# Reshaping a nanobody against a DUF5615 protein

The target is a DUF5615 domain-containing protein from the Bacteroidota/Chlorobiota group.

Target sequence: MKILLDENLPKKLKADFGTEHEVKTVRDMGWLGKKNGEILGLIVFNGFDYFVTIDKNLRFQQNLDRIELKIFLLLAKNNRRETLQVLVEKIKERIQEGNLQKLNEIS

Starting nanobody, numbered sequentially: QVQLVESGGGLVQAGGSLRLSCAASGYTGNFYLLGWFRQAPGKEREGVAAMLLLSGEELYADSVKGRFTISRDKGKNTVYLQMDSLKPEDTATYYCAAFEVNPGGGFYLHWGQGTQVTVSS

Predicted structure:
């Protein structure tokens, strides 16, 4: 599975997903400064399955029904790796179970 | 209602060329991305070449760089894929795709019906 991490997440969080998934960040892809519509098109073109963000003001809040992307919104007090590592394990479990909606809140 | 109509597919020998075209109509908003995806039997659909319409940036899958060229009509109605130095592994159904943002702010991905490209050795 191919996972994109939003720009606000710590880069070292990529390692916490293990080797089972291909993980990239918005910065890795060179997409800093792209408009949200552009990023959605880029996500689809590059075959990402999941987008992970901590930002409750979701850049993709509307009309995702026609896009196969699924979103994980991390509900955490801060964006430090130590705080987010536990939530990453929950993401991995949810992906394994296959019980996913378009938007999945992880706390 | 957006319609995307592909043409230009066919059977060609390895090393040959084809030019695909995609005509778009019925849109009410702006396209942020126009381009081509392909799907071979037993494989997942993959991006081939696309253009970001705000910047003019062209995108290519690594497997087609240097061989395929995307272009568009200045009137913004038609996008083309020039495919040169074709290989048997390029055999697939090719789909035109458009990512639209409507005046109401909705995001929509539109697909054409596909055109078959078959490259024989």
């Amino acid at each position: 599975m191919k996972i994109l991490l939003d720009e606000n997440l710590p880069k070292k969080l990529k390692a916490d997903f293990g080797t089972e998934h291909e993980v990239k960040t918005v910065r890795d892809m060179g997409w800093l400064g792209k408009k949200n519509g552009e990023i959605l098109g880029l996500i689809v073109f590059n075959g990402f399955d999941y987008f992970v963000t901590i930002d409750k003001n979701l850049r993709f809040q509307q009309n995702l029904d026609r896009i196969e992307l699924k979103i994980f919104l991390l509900l955490a007090k801060n964006n430090r790796r130590e705080t987010l590592q536990v939530l990453v394990e929950k993401i991995k479990e949810r992906i394994q179970e296959g019980n996913l909606q378009k938007l999945n809140e992880i706390s | 209602q957006v319609q995307l109509v592909e043409s230009g597919g066919g059977l060609v020998q390895a090393g040959g060329s084809l030019r695909l075209s995609c005509a778009a109509s019925g849109y009410t908003g702006n396209f942020y991305l126009l381009g081509w995806f392909r799907q071979a039997p037993g494989k997942e659909r993959e991006g081939v070449a696309a253009m970001l319409l705000l910047s003019g940036e062209e995108l290519y899958a690594d497997s087609v760089k240097g061989r395929f060229t995307i272009s568009r009509d200045k009137g913004k109605n038609t996008v083309y894929l020039q495919m040169d130095s074709l290989k048997p592994e390029d055999t697939a159904t090719y789909y035109c795709a458009a990512f639209e943002v409507n005046p109401g702010g909705g995001f929509y991905l539109h697909w054409g019906q596909g055109t078959q490209v078959t490259v024989s050795s």

Every structure here, and every gain, loss or tie, is computed rather than measured.

## The loops around target G37 and L40

The first variant swaps E57Q, F107Y and Y108F in the binder. E57 forms a salt bridge with target K34, F107 rests on target G37 and L40, and Y108 grazes target N63. Predicted affinity is about unchanged, so the starting design remains the parent, the best so far. Y107 and F108 make the same contacts as their predecessors, while the salt bridge disappears, suggesting it is dispensable here.

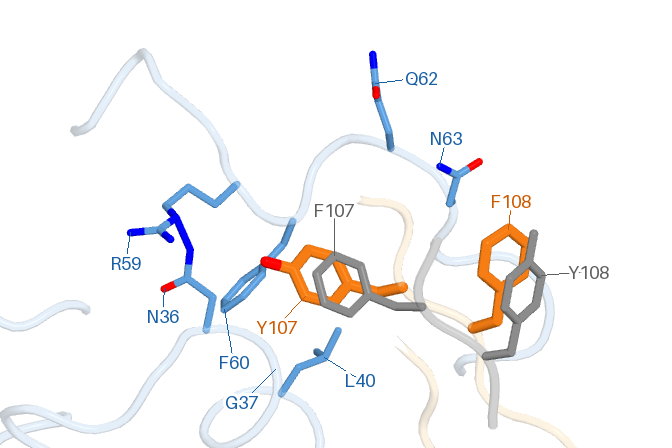
F107Y and Y108F near target G37, L40 and N63, with old side chains gray, new ones orange and target residues blue. Dashes in these pictures mark polar contacts in a single prediction; the description keeps to bonds found in a majority of the models.

Next come Y32D, Y108F and L109I. Y32 lies against target G37 and E38, while Y108 skims target N63 and L109 target V44 and R66. The variant ranks higher and becomes the parent. D32 keeps its neighbours, F108 lacks steady contact, and I109 reaches target L40, L64 and I67, its backbone hydrogen-bonding to target N63. This hydrophobic packing may explain the gain, though no swap is isolated.

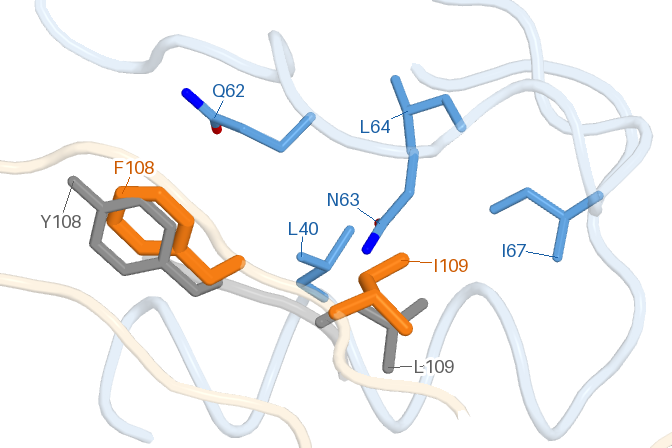
L109I and Y108F near target L40, N63, L64 and I67, with the old binder laid onto the new pose.

D32L, L33F and F99A change residues touching target G37 and E38, G41, and L40, G41 and V44, respectively. The predicted effect is negative. L32 meets target K35 and F33 adds target F45, but A99 scarcely reaches the helix, perhaps leaving a gap.

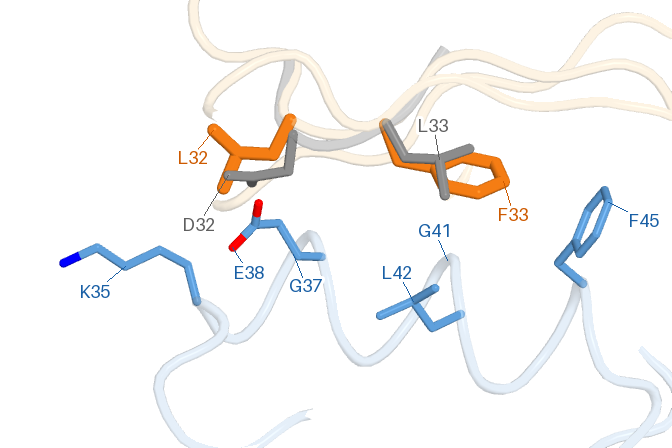
D32L and L33F beside target K35, G37, G41 and F45.

In N30G, G106L and F107Y, only the old F107 has firm contacts, spanning target N36, G37, L40, L58 and F60. The ranking holds level, and the parent stays. L106 meets target R59 and F60, and Y107 hydrogen-bonds to target N36, so extra contacts alone do not ensure a gain.

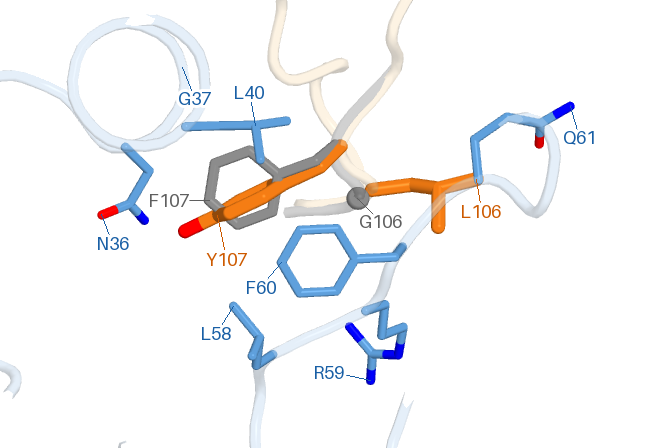
F107Y and G106L among target N36, L40, R59 and F60.

## CDR2, CDR3 and the helix bearing target F45

A50R, L59I and H110R follow. A50 sits against target F45, L59 against target L42 and F45, and H110 has no lasting partner. Predicted affinity decreases sharply. No reliable pose emerges, but a long, charged arginine plausibly fits poorly where alanine meets an aromatic ring.

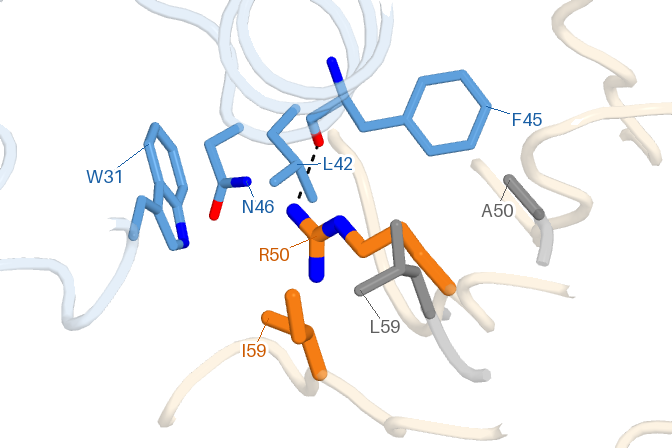
A50R and L59I near target L42 and F45.

Another variant combines L59K, E100Q and V101L. L59 covers target L42 and F45, V101 touches target N36 and G37, and E100 is unengaged. The predicted effect is neutral. K59 and L101 retain those partners; lysine's hydrocarbon stem can probably stand in for leucine.

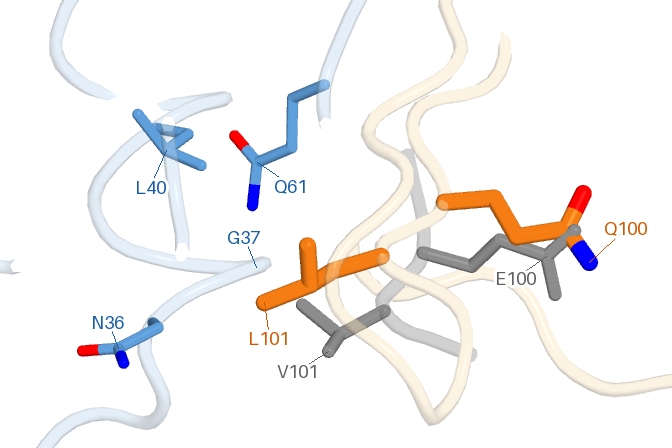
V101L and E100Q near target N36 and G37.

E100Q, F107Y and F108G alter the ring spanning target N36, G37, L40, L58 and F60, plus two residues without steady contacts. Predicted affinity hardly moves. Y107 gives up target G37 and F60 but hydrogen-bonds to target D55, possibly an even trade.

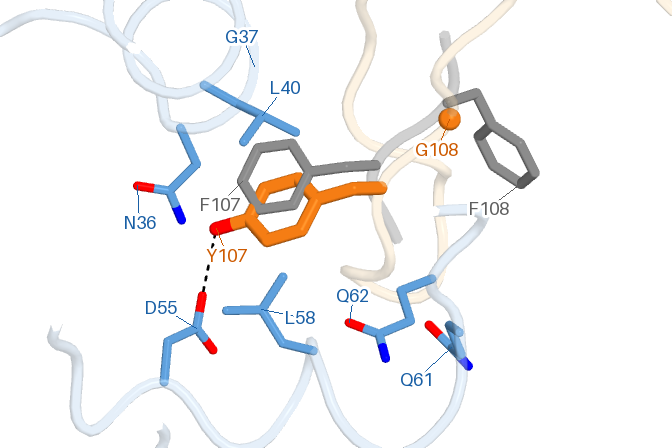
F107Y and F108G among target N36, L40, D55 and L58.

L33Y, G106Y and F108H come next. L33 touches target G41, G106 brushes target R59, and F108 is free. This variant ranks far lower. Y33 adds target F45, Y106 meets target R59 and Q61, and H108 hydrogen-bonds to that Q61. These contacts do not explain the drop.

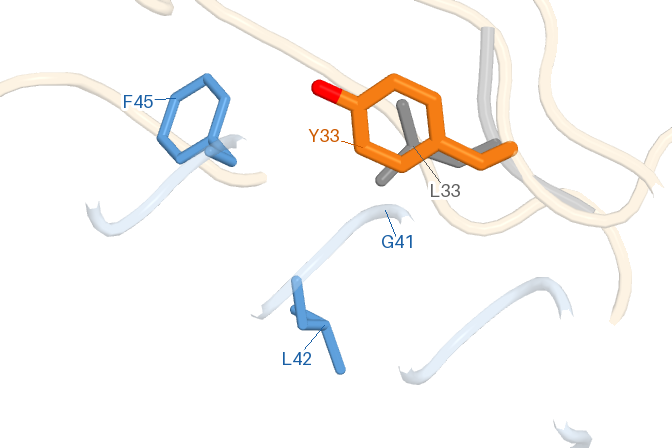
L33Y beside target G41, L42 and F45.

With L52Y, F99Y and G105N, the outgoing leucine touches target K34, E38 and L42, the phenylalanine covers target L40, G41 and V44, and the glycine grazes target N57 and R59. The modelled interaction gets much weaker. The pose shifts, leaving Y52 only target L42 and Y99 only target G41. The larger side chains may not fit against the helix.

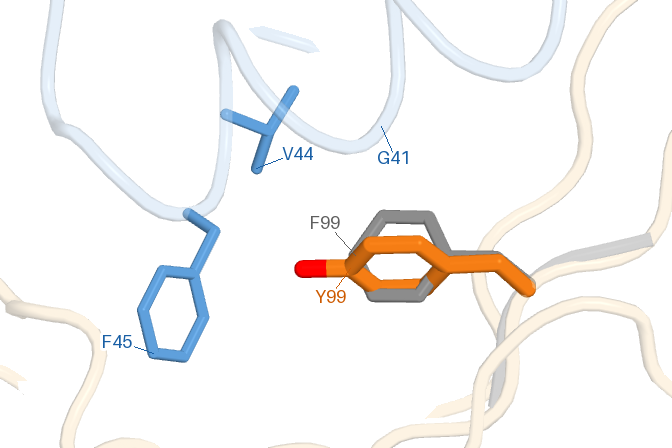
F99Y near target G41, V44 and F45, with the old binder laid onto the new pose.

## The helix start near target K35 and the CDR3 contacts

D32E, L54R and F107P involve all three loops. D32 touches target G37 and E38, L54 skims target K35 and E38, and F107 covers the patch around target L40 and F60. Predicted affinity increases, making this the parent. E32 hydrogen-bonds to the backbone of target G37 and E38, and P107 keeps most of the ring's contacts while its backbone bonds to target N63. Glutamate's extra reach may suit the exposed amides at the helix start, and proline may steady CDR3, despite R54 approaching the like charge of target K35.

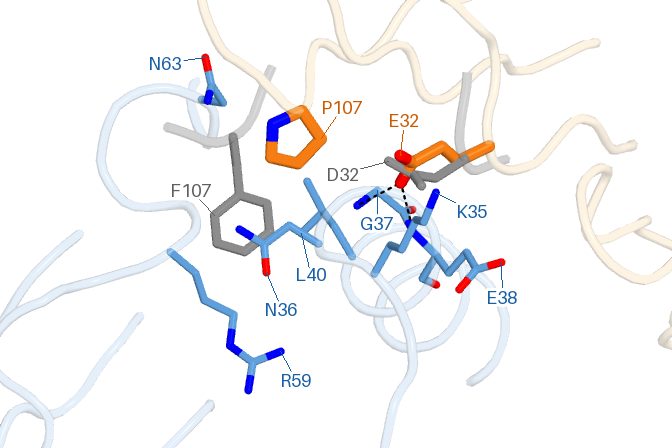
F107P and D32E among target K35, G37, E38, L40 and N63.

E32P, G106N and F108Y replace that backbone-bonded glutamate, a glycine grazing target R59, Q62 and N63, and a ring now resting on target N63. The variant ranks lower. N106 meets target R59, Y108 disengages, and P32 keeps packing without the hydrogen bonds, a plausible cost.

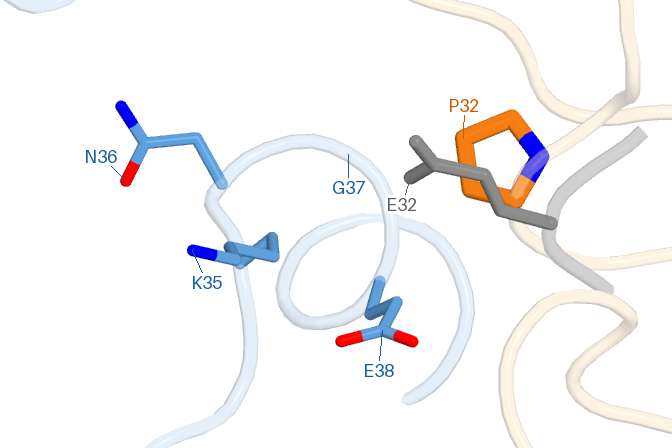
E32P beside target K35, N36, G37 and E38.

Next are L52R, F99L and F108H. L52 contacts target E38 and L42, F99 target L40, G41 and V44, and F108 target N63. The predicted effect is strongly negative. Without a trustworthy pose, a charge placed against hydrophobic target L42 is only one possible cause.

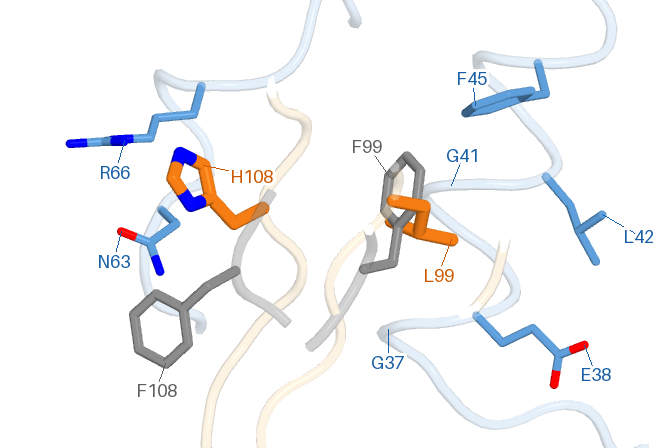
F99L and F108H near target G41, N63 and R66.

R54Y, L59M and F99Q change the partners of target K35, of L42 and F45, and of L40, G41 and V44, respectively. Predicted affinity decreases steeply. In a shifted pose, Y54 makes only glancing contact, M59 loses target F45, and Q99 bonds to the backbone of target G37. That polar bond may be poor compensation for lost hydrophobic packing.

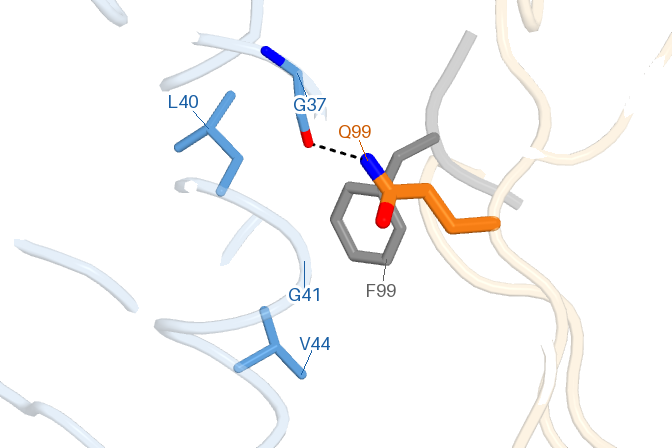
F99Q beside target G37, L40, G41 and V44.

## From target I67 across to E38

In L33F, P107Y and I109L, L33 starts on target G41, P107 on target N36, G37, L40 and F60, and I109 on target L40, N63, R66 and I67. The modelled interaction gets weaker. F33 adds target F45, but Y107 loses target F60 and L109 retains only target I67. Isoleucine's branching may fit this site better than leucine's.

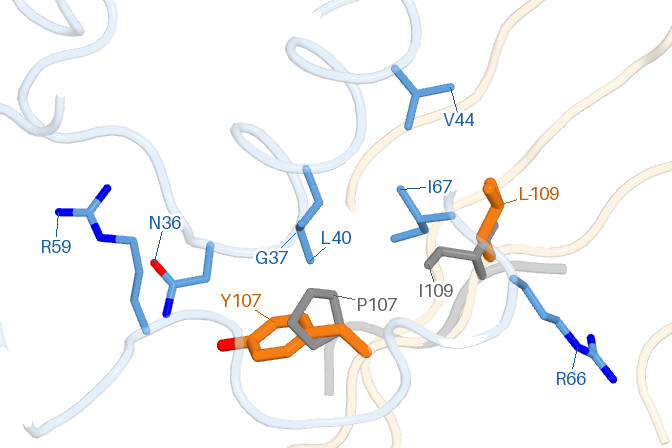
P107Y and I109L among target N36, L40, R66 and I67.

E32R, A50V and I109G replace the glutamate at the target's helix start, the alanine on target F45 and the isoleucine by target I67. The variant ranks much lower. V50 keeps its partner, but R32 makes no backbone bonds and G109 merely brushes target L40. Either loss could contribute.

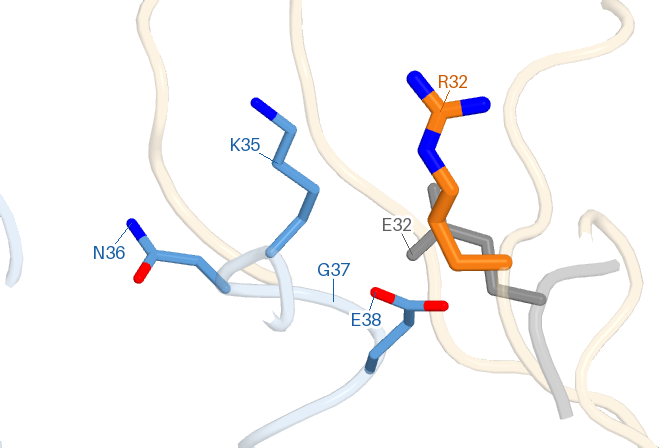
E32R near target K35, G37 and E38.

E57Y, G106R and P107Q alter the salt bridge to target K34, a light contact around target R59 and the proline on target N36, G37, L40 and F60. Predicted affinity decreases greatly. Y57 disengages, R106 stays peripheral, and Q107 holds only target L40 and F60. Binder E32 also loses its hydrogen bonds, suggesting the disturbance spreads.

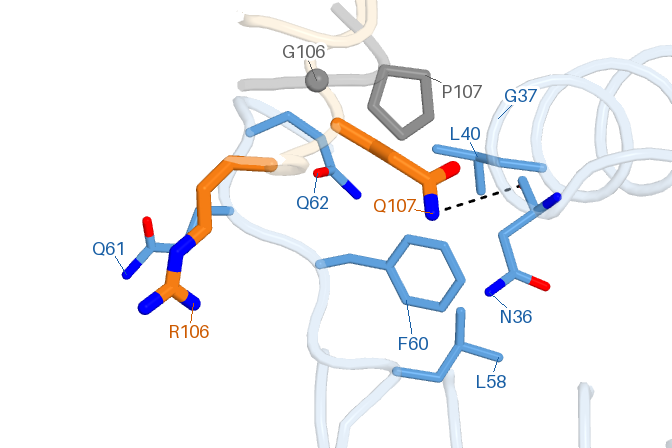
P107Q and G106R near target N36, G37, L40 and F60.

E32Y, R54F and P107Y put rings at positions touching target K35, N36 and G37, among others. The predicted effect is heavily negative. Y32 keeps the bond to target G37 but not E38, F54 meets target K35 and E38, and Y107 leaves target L40 and F60. Binder L52 loses its packing too, so the combined bulk may unseat the loops.

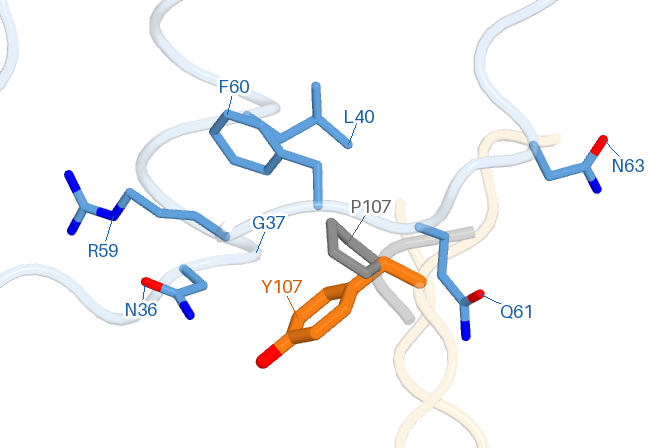
P107Y among target N36, G37, L40, F60 and Q61.

## The helix face around target G41

L52M, F99Y and I109L change the residues on target E38 and L42, around G41, and around I67, respectively. The modelled interaction gets far weaker. M52 keeps its partners, Y99 bonds to the backbone of target G37, and L109 touches target V44 and I67. Binder E32 loses its hydrogen bonds, perhaps disturbed by the tyrosine.

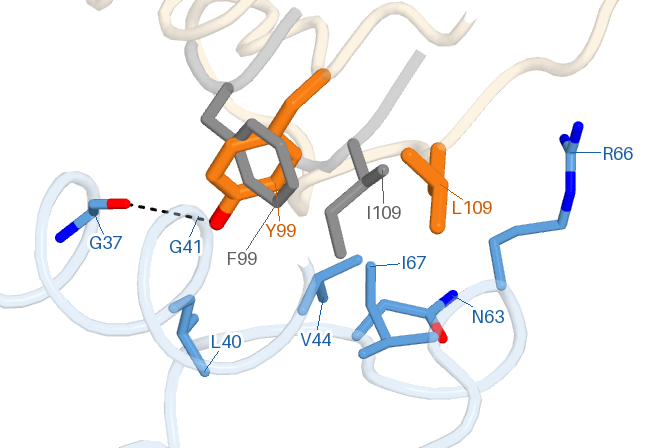
F99Y and I109L near target G37, G41, V44 and I67.

L33F, R54V and F99V replace the leucine on target G41, the arginine beside target K35 and the ring over target L40, G41 and V44. Predicted affinity increases greatly, and all three swaps are kept. F33 spans target G41 and F45, V99 sits on target G37 and L40, and both V54's backbone and binder S55 hydrogen-bond to target E38. Removing charge repulsion may let CDR2 settle. L33F also appears in two lower-ranked variants, so its value probably depends on its companions.

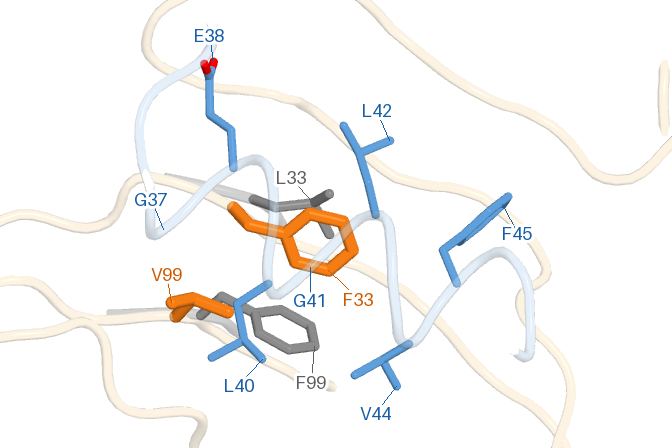
L33F and F99V against target G37, L40, G41 and F45.

## What this target wants

That variant is the best overall and ranks far above the start, carrying Y32E, L33F, L54V, F99V, F107P, Y108F and L109I.

Final nanobody: QVQLVESGGGLVQAGGSLRLSCAASGYTGNFEFLGWFRQAPGKEREGVAAMLLVSGEELYADSVKGRFTISRDKGKNTVYLQMDSLKPEDTATYYCAAVEVNPGGGPFIHWGQGTQVTVSS

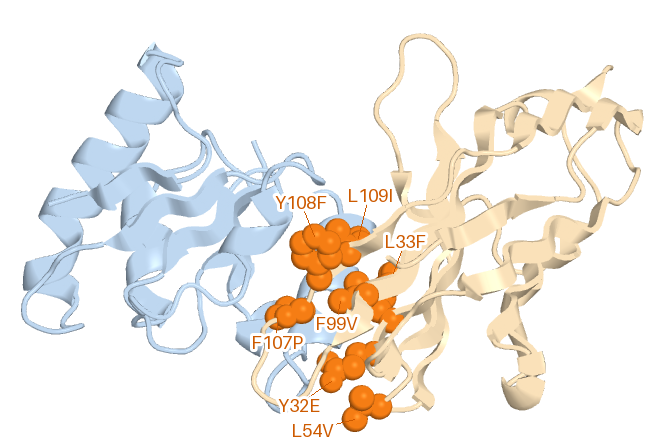
The final complex, with the target pale blue, the binder pale orange and side chains that differ from the start as orange spheres.

The predictions favor a closely fitted hydrophobic surface over the target helix: binder F33, F37, A50 and L59 around target F45, L52 on target L42, and V99 on target G37 and L40. Near the helix start, they favor glutamate at binder 32 to bond with the target backbone, and a compact, uncharged V54 with S55 beside target E38. In CDR3 they favor P107 by target L40 and F60, and I109 by target N63, R66 and I67, supported by binder F108 and W111.

They disfavor variants with tyrosine, glutamine, leucine or alanine at binder 99, arginine at 50 or 52, or replacements for E32, P107 or I109. Because the swaps always come in groups, these are preferences among combinations, and each residue's share remains an inference.